User: The target is a 3-ketoacyl-ACP reductase from Pseudomonadota: MTRAAVPLLREGAAIVNVASDTALWGAPRLMAYVASKGAVIAMTRSMARELGEKRIRINAIAPGLTRVEATEYVPAERHQLYENGRALSGAQQPEDVTGSVVWLLSDLSRFITGQLIPVNGGFVFN

The starting antibody Fv is: VH: QVQLVESGGGVVRPGRSLRLSCAASGFTFSSYDMNWVRQAPGKGLEWVAYISRGGSKKYYRDSVKGRFTISRDDSKNTLYLQMNSLRTEDTAVYYCARFPVGGRIILNGPGIPPVWGLGTTVTVSS VL: DIVMTQSPLSLSVTPGEPASISCRSSQSLQLIPFLYLLDWYLQKPGHSPQLLIYLVSNRASGVPDRFSGSGSGTEYTLKISRVEAEDVGVYYCMQELYLPDTFGQGTKLEIK

Predicted structure:
């Protein structure tokens, strides 16, 4: 019978960091946003090495432009750029992204850490 | 909709047993760590027991260790708390909970909402 | 176990005025730089706890912007810029870095 003498760090945590594919294709007129999302990508890689000892995984997704109320202000030209430029043409919906998040948080991705996964219908590649 | 519903509370004498159940719906129950939290009348929230996803790890507050057993049946989306050798100080409302992070963290995006049940009342009196 | 200590334990506030609640942990709640696993809950009379703030400073969905959180290391603060009548209840900080997850004692907020 074994007794734990100290608080146990939460094991098996999984972290998804939300970047943006704008950091991959270099969206113009968004330099501060692009820089912040580039930092998210770089930090994900560094954190993955630090967290590996604790069996904690951290990955980033880089979503493309998603049709939600919060992005309605985005000019029609940029919506059209994405919709026409994807390998999977058309508008991206929230449910096109959530599956990747659920997967990266699940044990089905238990050997994936430090990675950036674009979720944008093939608009840009990593 | 995401929901947790507790049942199995009641009034019992000291030394008796009760089994609490918590029915989960609206989320992939098997993917989450789960907790029981209790609140004695007029007192604060007190963590009672934890079970990891998959059920391989279980932790208890010291005052219930050896008397309470947490378990889960992922095929039925149900969390359990078997409470043996009940004492008057176990009198409380018992909540089933999935905490906001629960070992699954989203950064720079929308977080995973917490889920709390409405609670079930356990009264231990002679 | 990580001990969470709240101050004050009771707070009586005139509507429209600010309120501040402190939480201290017995160990740092830092998982990685700039990430601290500290949450704030409100339990209104007769209700289950509801999340207000997660990971120190992120407001939960539907939480008014008069609620804000800050802190790092072992010290954290919840602020309400203008207290309203619906803010009455007991406020708890909670850590989820170490098992078991632990709560502060609670801070009861009342209207004068």
């Amino acid at each position: 019978m074994t007794r734990a003498a100290v608080p146990l760090l939460r094991e098996g945590a999984a972290i998804v960091n939300v970047a943006s594919d704008t950091a991959l294709w270099g969206a113009p007129r968004l330099m501060a946003y692009v820089a912040s999302k580039g930092a998210v990508i770089a930090m994900t890689r560094s954190m993955a090495r630090e967290l590996g000892e604790k069996r904690i995984r951290i990955n980033a997704i880089a979503p493309g432009l998603t049709r939600v109320e919060a992005t309605e202000y985005v000019p029609a030209e940029r919506h059209q750029l994405y919709e026409n430029g994807r390998a999977l043409s058309g508008a991206q919906q929230p449910e096109d992204v959530t599956g990747s998040v659920v997967w990266l948080l699940s044990d089905l991705s238990r050997f994936i850490t430090g990675q950036l996964i674009p979720v944008n219908g093939g608009f840009v590649f990593n | 909709q995401v929901q947790l519903v507790e049942s199995g509370g009641g009034v019992v004498r000291p030394g008796r047993s009760l089994r609490l159940s918590c029915a989960a719906s609206g989320f992939t129950f098997s993917s989450y760590d789960m907790n029981w939290v209790r609140q004695a009348p007029g007192k604060g929230l007190e963590w009672v027991a934890y079970i990891s996803r998959g059920g391989s790890k279980k932790y208890y507050r010291d005052s219930v260790k050896g008397r309470f057993t947490i378990s889960r049946d992922d095929s039925k989306n149900t969390l359990y708390l078997q409470m043996n050798s009940l004492r008057t100080e176990d009198t409380a409302v018992y909540y089933c909970a999935r905490f906001p992070v629960g070992g699954r963290i989203i950064l720079n995006g929308p977080g995973i909402p917490p889920v709390w049940g409405l609670g079930t009342t356990v009264t231990v009196s002679s | 176990d990580i001990v969470m200590t709240q101050s004050p334990l009771s707070l009586s506030v005139t509507p429209g005025e600010p309120a501040s609640i402190s939480c201290r942990s017995s160990q740092s709640l830092q998982l990685i730089p700039f990430l601290y696993l500290l949450d704030w809950y409100l339990q209104k009379p007769g209700h289950s706890p509801q999340l207000l703030i997660y990971l120190v400073s992120n407001r939960a969905s539907g939480v008014p912007d008069r609620f804000s959180g800050s802190g790092s290391g072992t010290e954290y603060t919840l602020k309400i810029s203008r207290v309203e009548a619906e803010d009455v209840g007991v406020y708890y900080c909670m850590q989820e870095l170490y098992l078991p997850d632990t709560f502060g004692q609670g801070t009861k907020l009342e209207i004068k």

Where is the site?

Model: All structures and binding effects here are computed, not measured. Numbering is sequential along each chain; antibody residues are marked heavy or light, and the rest are the target's.

Heavy CDR3 pairs its backbone with the target strand from A14 to V18 and reaches helix residues V101 and L105. Light CDR3 follows the loop from P7 to R10, while light CDR1 covers M47, L51 and I56.

User: Heavy N108 hydrogen-bonds to N17. Does the heavy N108L design outperform the starting one?

Model: No, it is predicted to underperform badly, with no reliable pose. Leucine cannot make that side-chain hydrogen bond, which may be why. The start remains the incumbent, the best design so far, on which each new one is built.

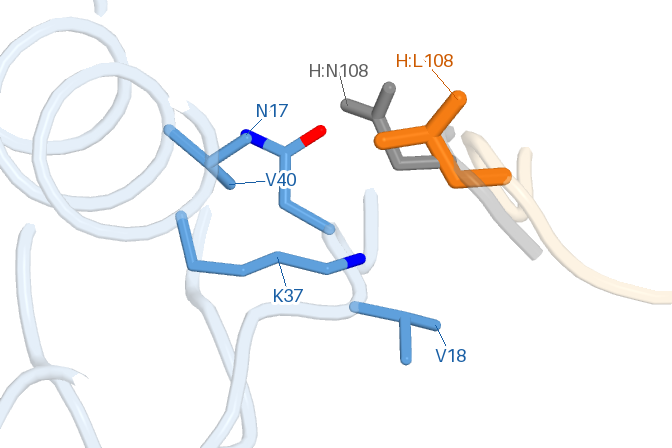
Heavy N108L is shown with the old side chain gray, the new one orange, and target N17, V18, K37 and V40 blue. Only one of the repeated predictions is pictured each time, with dashes for its possible hydrogen bonds; the text follows the consensus of the predictions, so the two can differ.

User: Heavy I105 touches I15 and makes backbone hydrogen bonds with A14 and V16; light L31 rests on I56. Would heavy I105V with light L31A be a step backward?

Model: Yes, predicted binding worsens greatly. No convincing pose emerges. Both substitutions shorten hydrophobic side chains, so lost packing is plausible at either.

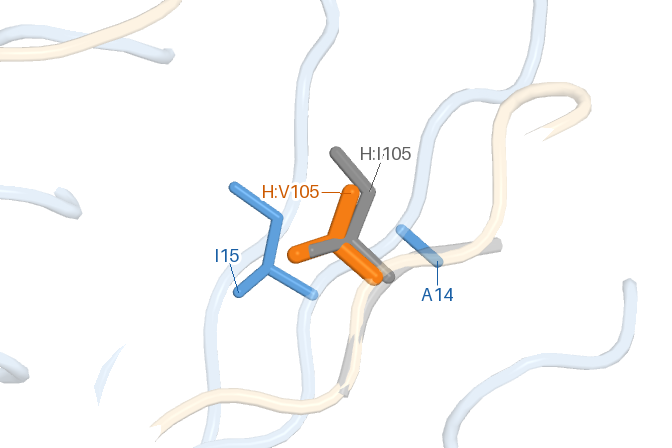
Heavy I105V appears beside target A14 and I15.

User: Heavy L107 lies against I15 and N17 and pairs with the backbone of V16 and V18, heavy N108 bonds to N17, and light Q27 grazes P7. Do heavy L107I, heavy N108W and light Q27W disrupt association?

Model: Yes, modelled association is severely disrupted. The antibody cannot be placed with confidence. Altered branching or added bulk may spoil the strand pairing, but no single substitution can be blamed.

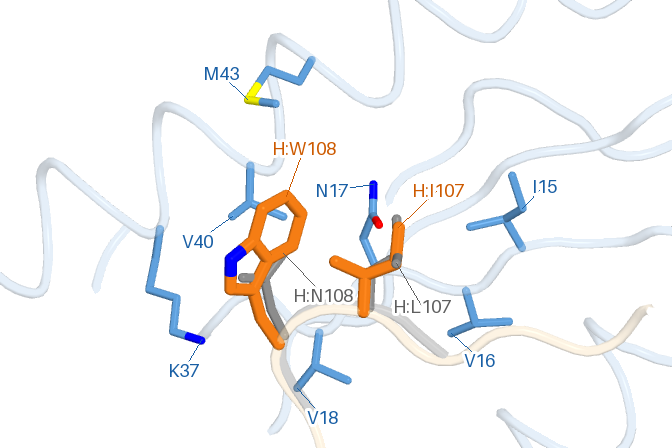
Heavy L107I and N108W are drawn with target I15 to V18, K37, V40 and M43.

User: Heavy G102 only brushes R10. Does heavy G102Y leave the target bound more firmly?

Model: No, less firmly, by prediction. The tyrosine does pack against R10, so contacts don't explain the loss. The loop may need glycine's backbone freedom.

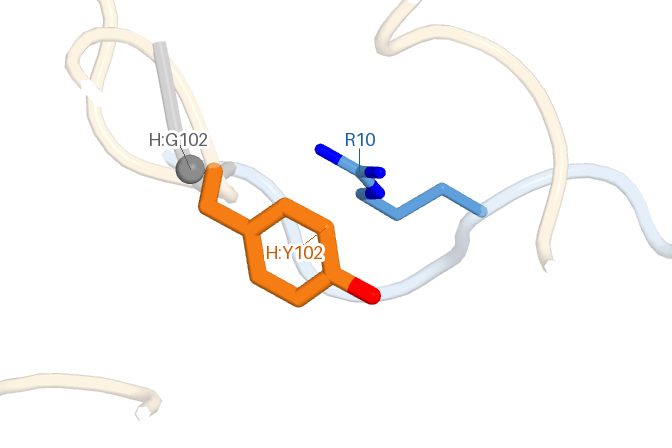
Heavy G102Y appears beside target R10.

User: Light D101 forms a salt bridge with R10, and heavy I105 touches I15. Will the target be bound less tightly after heavy I105V and light D101W?

Model: Yes, it is expected to be held less tightly. The valine keeps the backbone bonds but loses I15, and the tryptophan finds no lasting contact. The pose shifts, with further losses at P7, L8 and R10. Both the missing charge pair and the reduced packing could contribute.

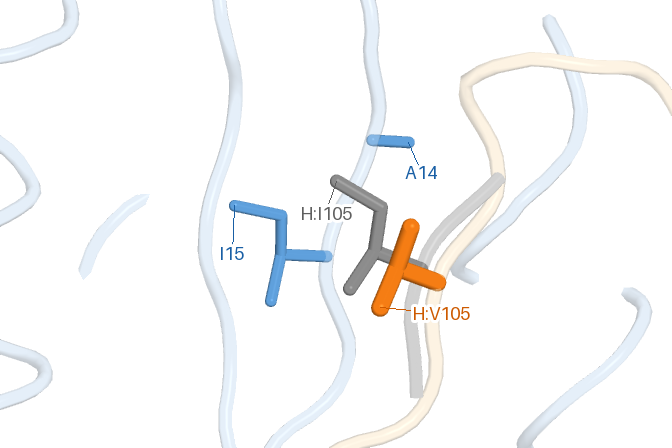
Heavy I105V is shown with target A14 and I15.

User: Heavy R104 leans on L105 and hydrogen-bonds to its backbone; light L97 touches L9 and pairs with the backbone of R10. Does heavy R104M with light L97F outperform the incumbent?

Model: No, predicted performance is on par, so the incumbent stays. Both new residues keep the packing but lose the hydrogen bonds. Light L31 gains a backbone bond to K54, while light I2 leaves P7. Gains and losses may cancel.

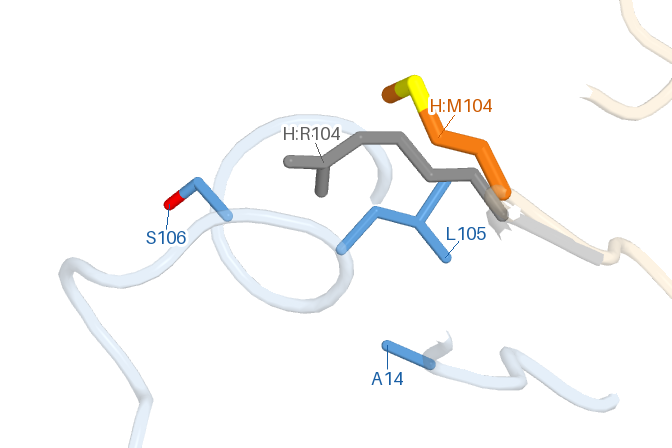
Heavy R104M appears with target A14, L105 and S106.

User: Would heavy R104M alone, at that same L105 contact, be a step backward?

Model: No, it is a predicted step forward and becomes the incumbent. Methionine lies against L105 without the hydrogen bond, suggesting that an uncharged, flexible chain suits this hydrophobic spot. By comparison, light L97F appears to cancel that benefit.

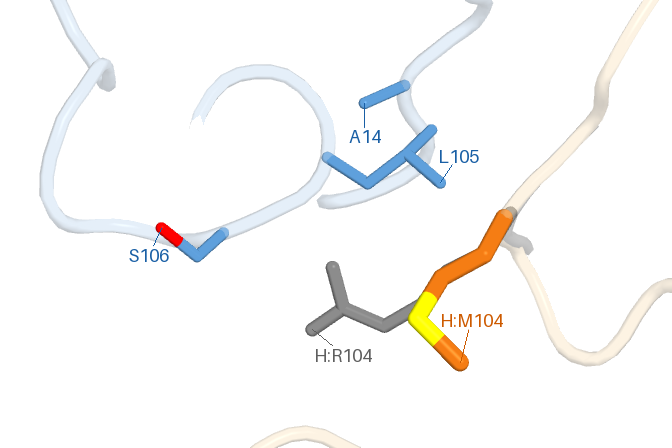
Heavy R104M is drawn beside target A14, L105 and S106.

User: Heavy M104 now rests on L105, and heavy G102 still skims R10. Do heavy G102Q and M104L disrupt association?

Model: Yes, computed association weakens. Both positions keep their contacts and heavy D33 gains a salt bridge to R10, but heavy N108 loses its packing against V40. Replacing the glycine may again be costly, though leucine's branched shape could also matter.

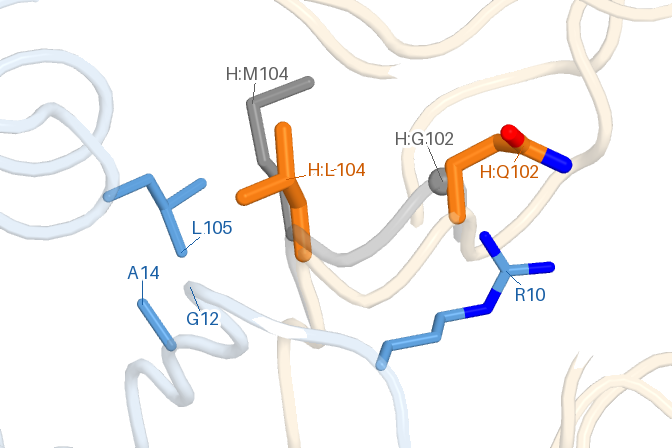
Heavy M104L and G102Q appear with target R10, G12, A14 and L105.

User: In the incumbent, heavy R53 bonds to the backbone of L105. Heavy N108 bonds to N17, makes a backbone bond to K37 and touches V40, while light L99 has no stable contact. Do heavy R53Q, heavy N108I and light L99W leave the target bound more firmly?

Model: No, far less firmly in the prediction, which yields no trustworthy pose. Each design with a hydrophobic replacement for heavy N108 fares very poorly, suggesting its small polar amide matters, although this one cannot isolate that.

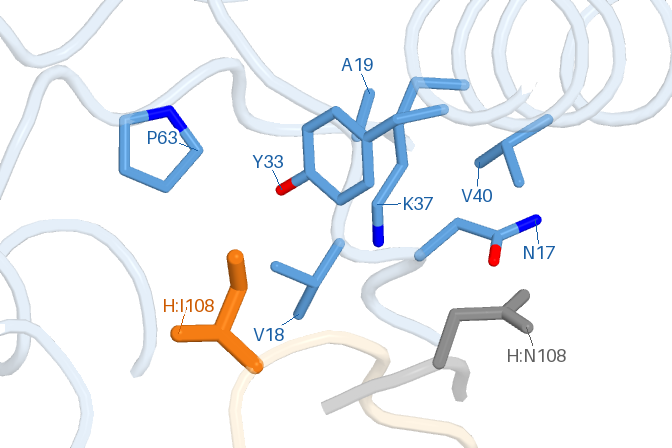
Heavy N108I, laid onto the earlier design's pose, is shown near target N17, V18, K37 and V40.

User: Heavy I105 pairs with the strand and touches I15, heavy I106 meets target V101, and heavy G109 grazes V18. Will the target be bound less tightly after heavy I105E, I106W and G109V?

Model: Yes, much less tightly, as modelled. There is no dependable pose to inspect. A charge beside hydrophobic I15, or crowding from the larger side chains, could be responsible.

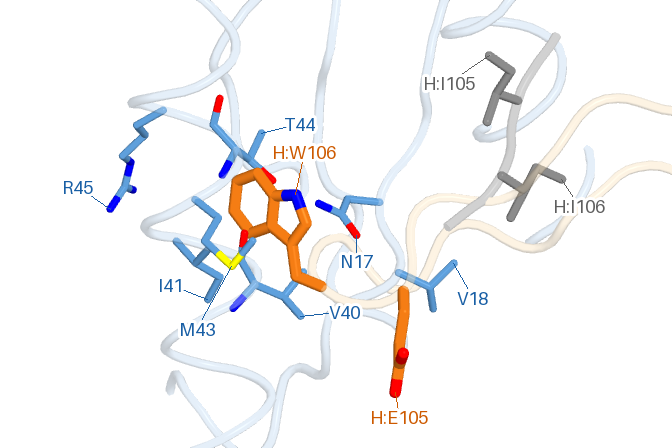
Heavy I106W and I105E, laid onto the earlier design's pose, appear with target N17, V18, V40, M43 and T44.

User: Heavy D33 and light V56 lack steady contacts, and heavy R53 bonds to the L105 backbone. Does a design with heavy D33E, heavy R53K and light V56G outperform the incumbent?

Model: Yes, it is predicted to, and all three carry forward. Heavy E33 forms a salt bridge with R10, heavy K53 just brushes L105, and light G56 has no steady contact. Light L31 also gains packing on L51. Glutamate's extra reach is a plausible cause, but is not tested alone.

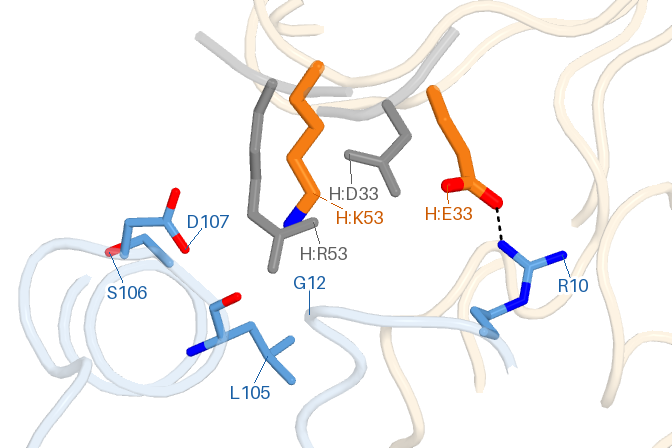
Heavy R53K and D33E are drawn with target R10, L105 and D107.

User: Heavy F99 and light Y36 have no persistent contacts, while heavy I105 sits on I15. Would heavy F99Y, heavy I105W and light Y36D be a step backward?

Model: Yes, predicted binding worsens. The tryptophan preserves the strand pairing and touches R10, A13 and I15, but light L97 loses its backbone bond with R10. That loss, or indirect effects of the other substitutions, may outweigh the added packing.

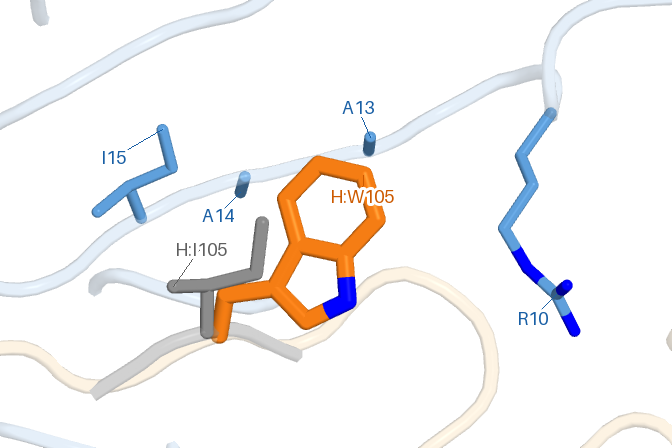
Heavy I105W appears with target R10, A13, A14 and I15.

User: Heavy G54 has no steady contact either. Does heavy G54D, together with heavy I105W at the I15 contact, disrupt association?

Model: Yes, modelled association suffers. The tryptophan again reaches R10, A13 and I15, and the aspartate finds no partner. The contacts leave this decline unexplained.

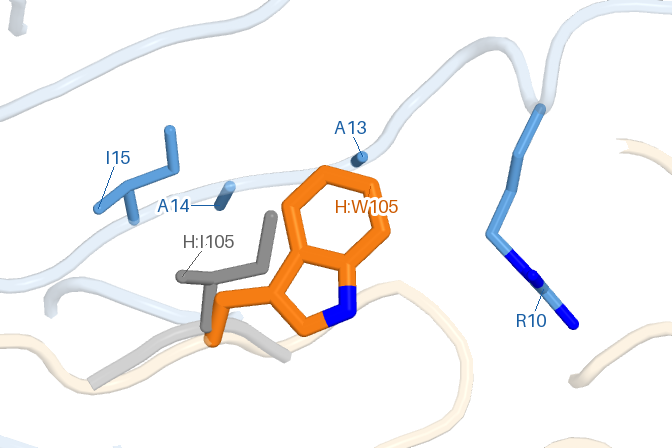
Heavy I105W is shown beside target R10, A13, A14 and I15.

User: Heavy V101 makes no lasting contact, and heavy I105 still lies on I15. Do heavy V101G and I105W leave the target bound more firmly?

Model: Yes, more firmly by prediction, making this the incumbent. Heavy W105 keeps the strand pairing and covers A13 and I15, this time without R10, against which heavy E33 now packs. Light L97 loses its R10 bond, and light Y98 leaves L8. Heavy G101 has no steady contact but may help the loop accommodate tryptophan; neither substitution is tested alone.

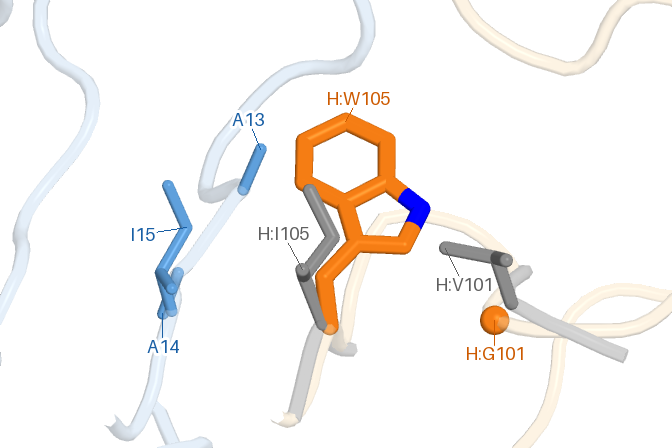
Heavy I105W and V101G appear with target A13, A14 and I15.

User: Which design is best overall?

Model: The one carrying heavy D33E, R53K, V101G, R104M and I105W with light V56G, which is predicted to bind far better than the start: VH: QVQLVESGGGVVRPGRSLRLSCAASGFTFSSYEMNWVRQAPGKGLEWVAYISKGGSKKYYRDSVKGRFTISRDDSKNTLYLQMNSLRTEDTAVYYCARFPGGGMWILNGPGIPPVWGLGTTVTVSS VL: DIVMTQSPLSLSVTPGEPASISCRSSQSLQLIPFLYLLDWYLQKPGHSPQLLIYLGSNRASGVPDRFSGSGSGTEYTLKISRVEAEDVGVYYCMQELYLPDTFGQGTKLEIK

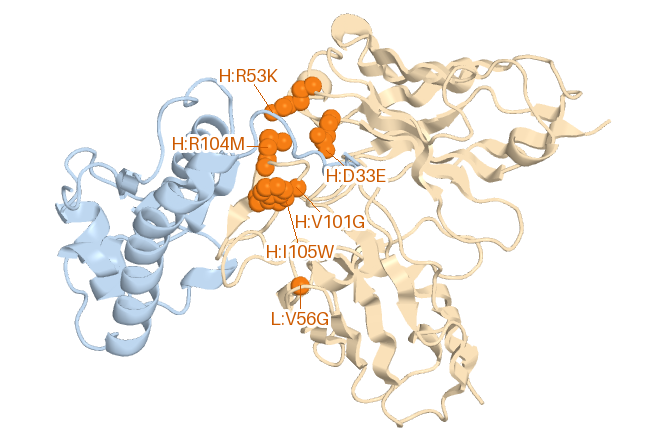
The final complex shows the target in pale blue and the binder in pale orange, with side chains that differ from the start as orange spheres.

User: What does this target want from a binder?

Model: The predictions favor backbone pairing from heavy G103, W105 and L107 to target A14, V16 and V18, with polar heavy N108 meeting N17. Hydrophobic side chains surround this pairing: heavy M104 and I106 on the L105 helix, light L31 to F34 across M43, M47, L51 and I56, and light L97 and Y98 on L9. Acidic heavy E33 and light D101 hold R10.

They disfavor hydrophobic replacements for heavy N108, larger residues at heavy G102 and, apparently, phenylalanine at light 97. Designs with valine or glutamate at heavy 105, or without light D101, also fare worse, though always amid other changes. Tryptophan at heavy 105 is favored only in the design that also has glycine at heavy 101, so the two are best kept together.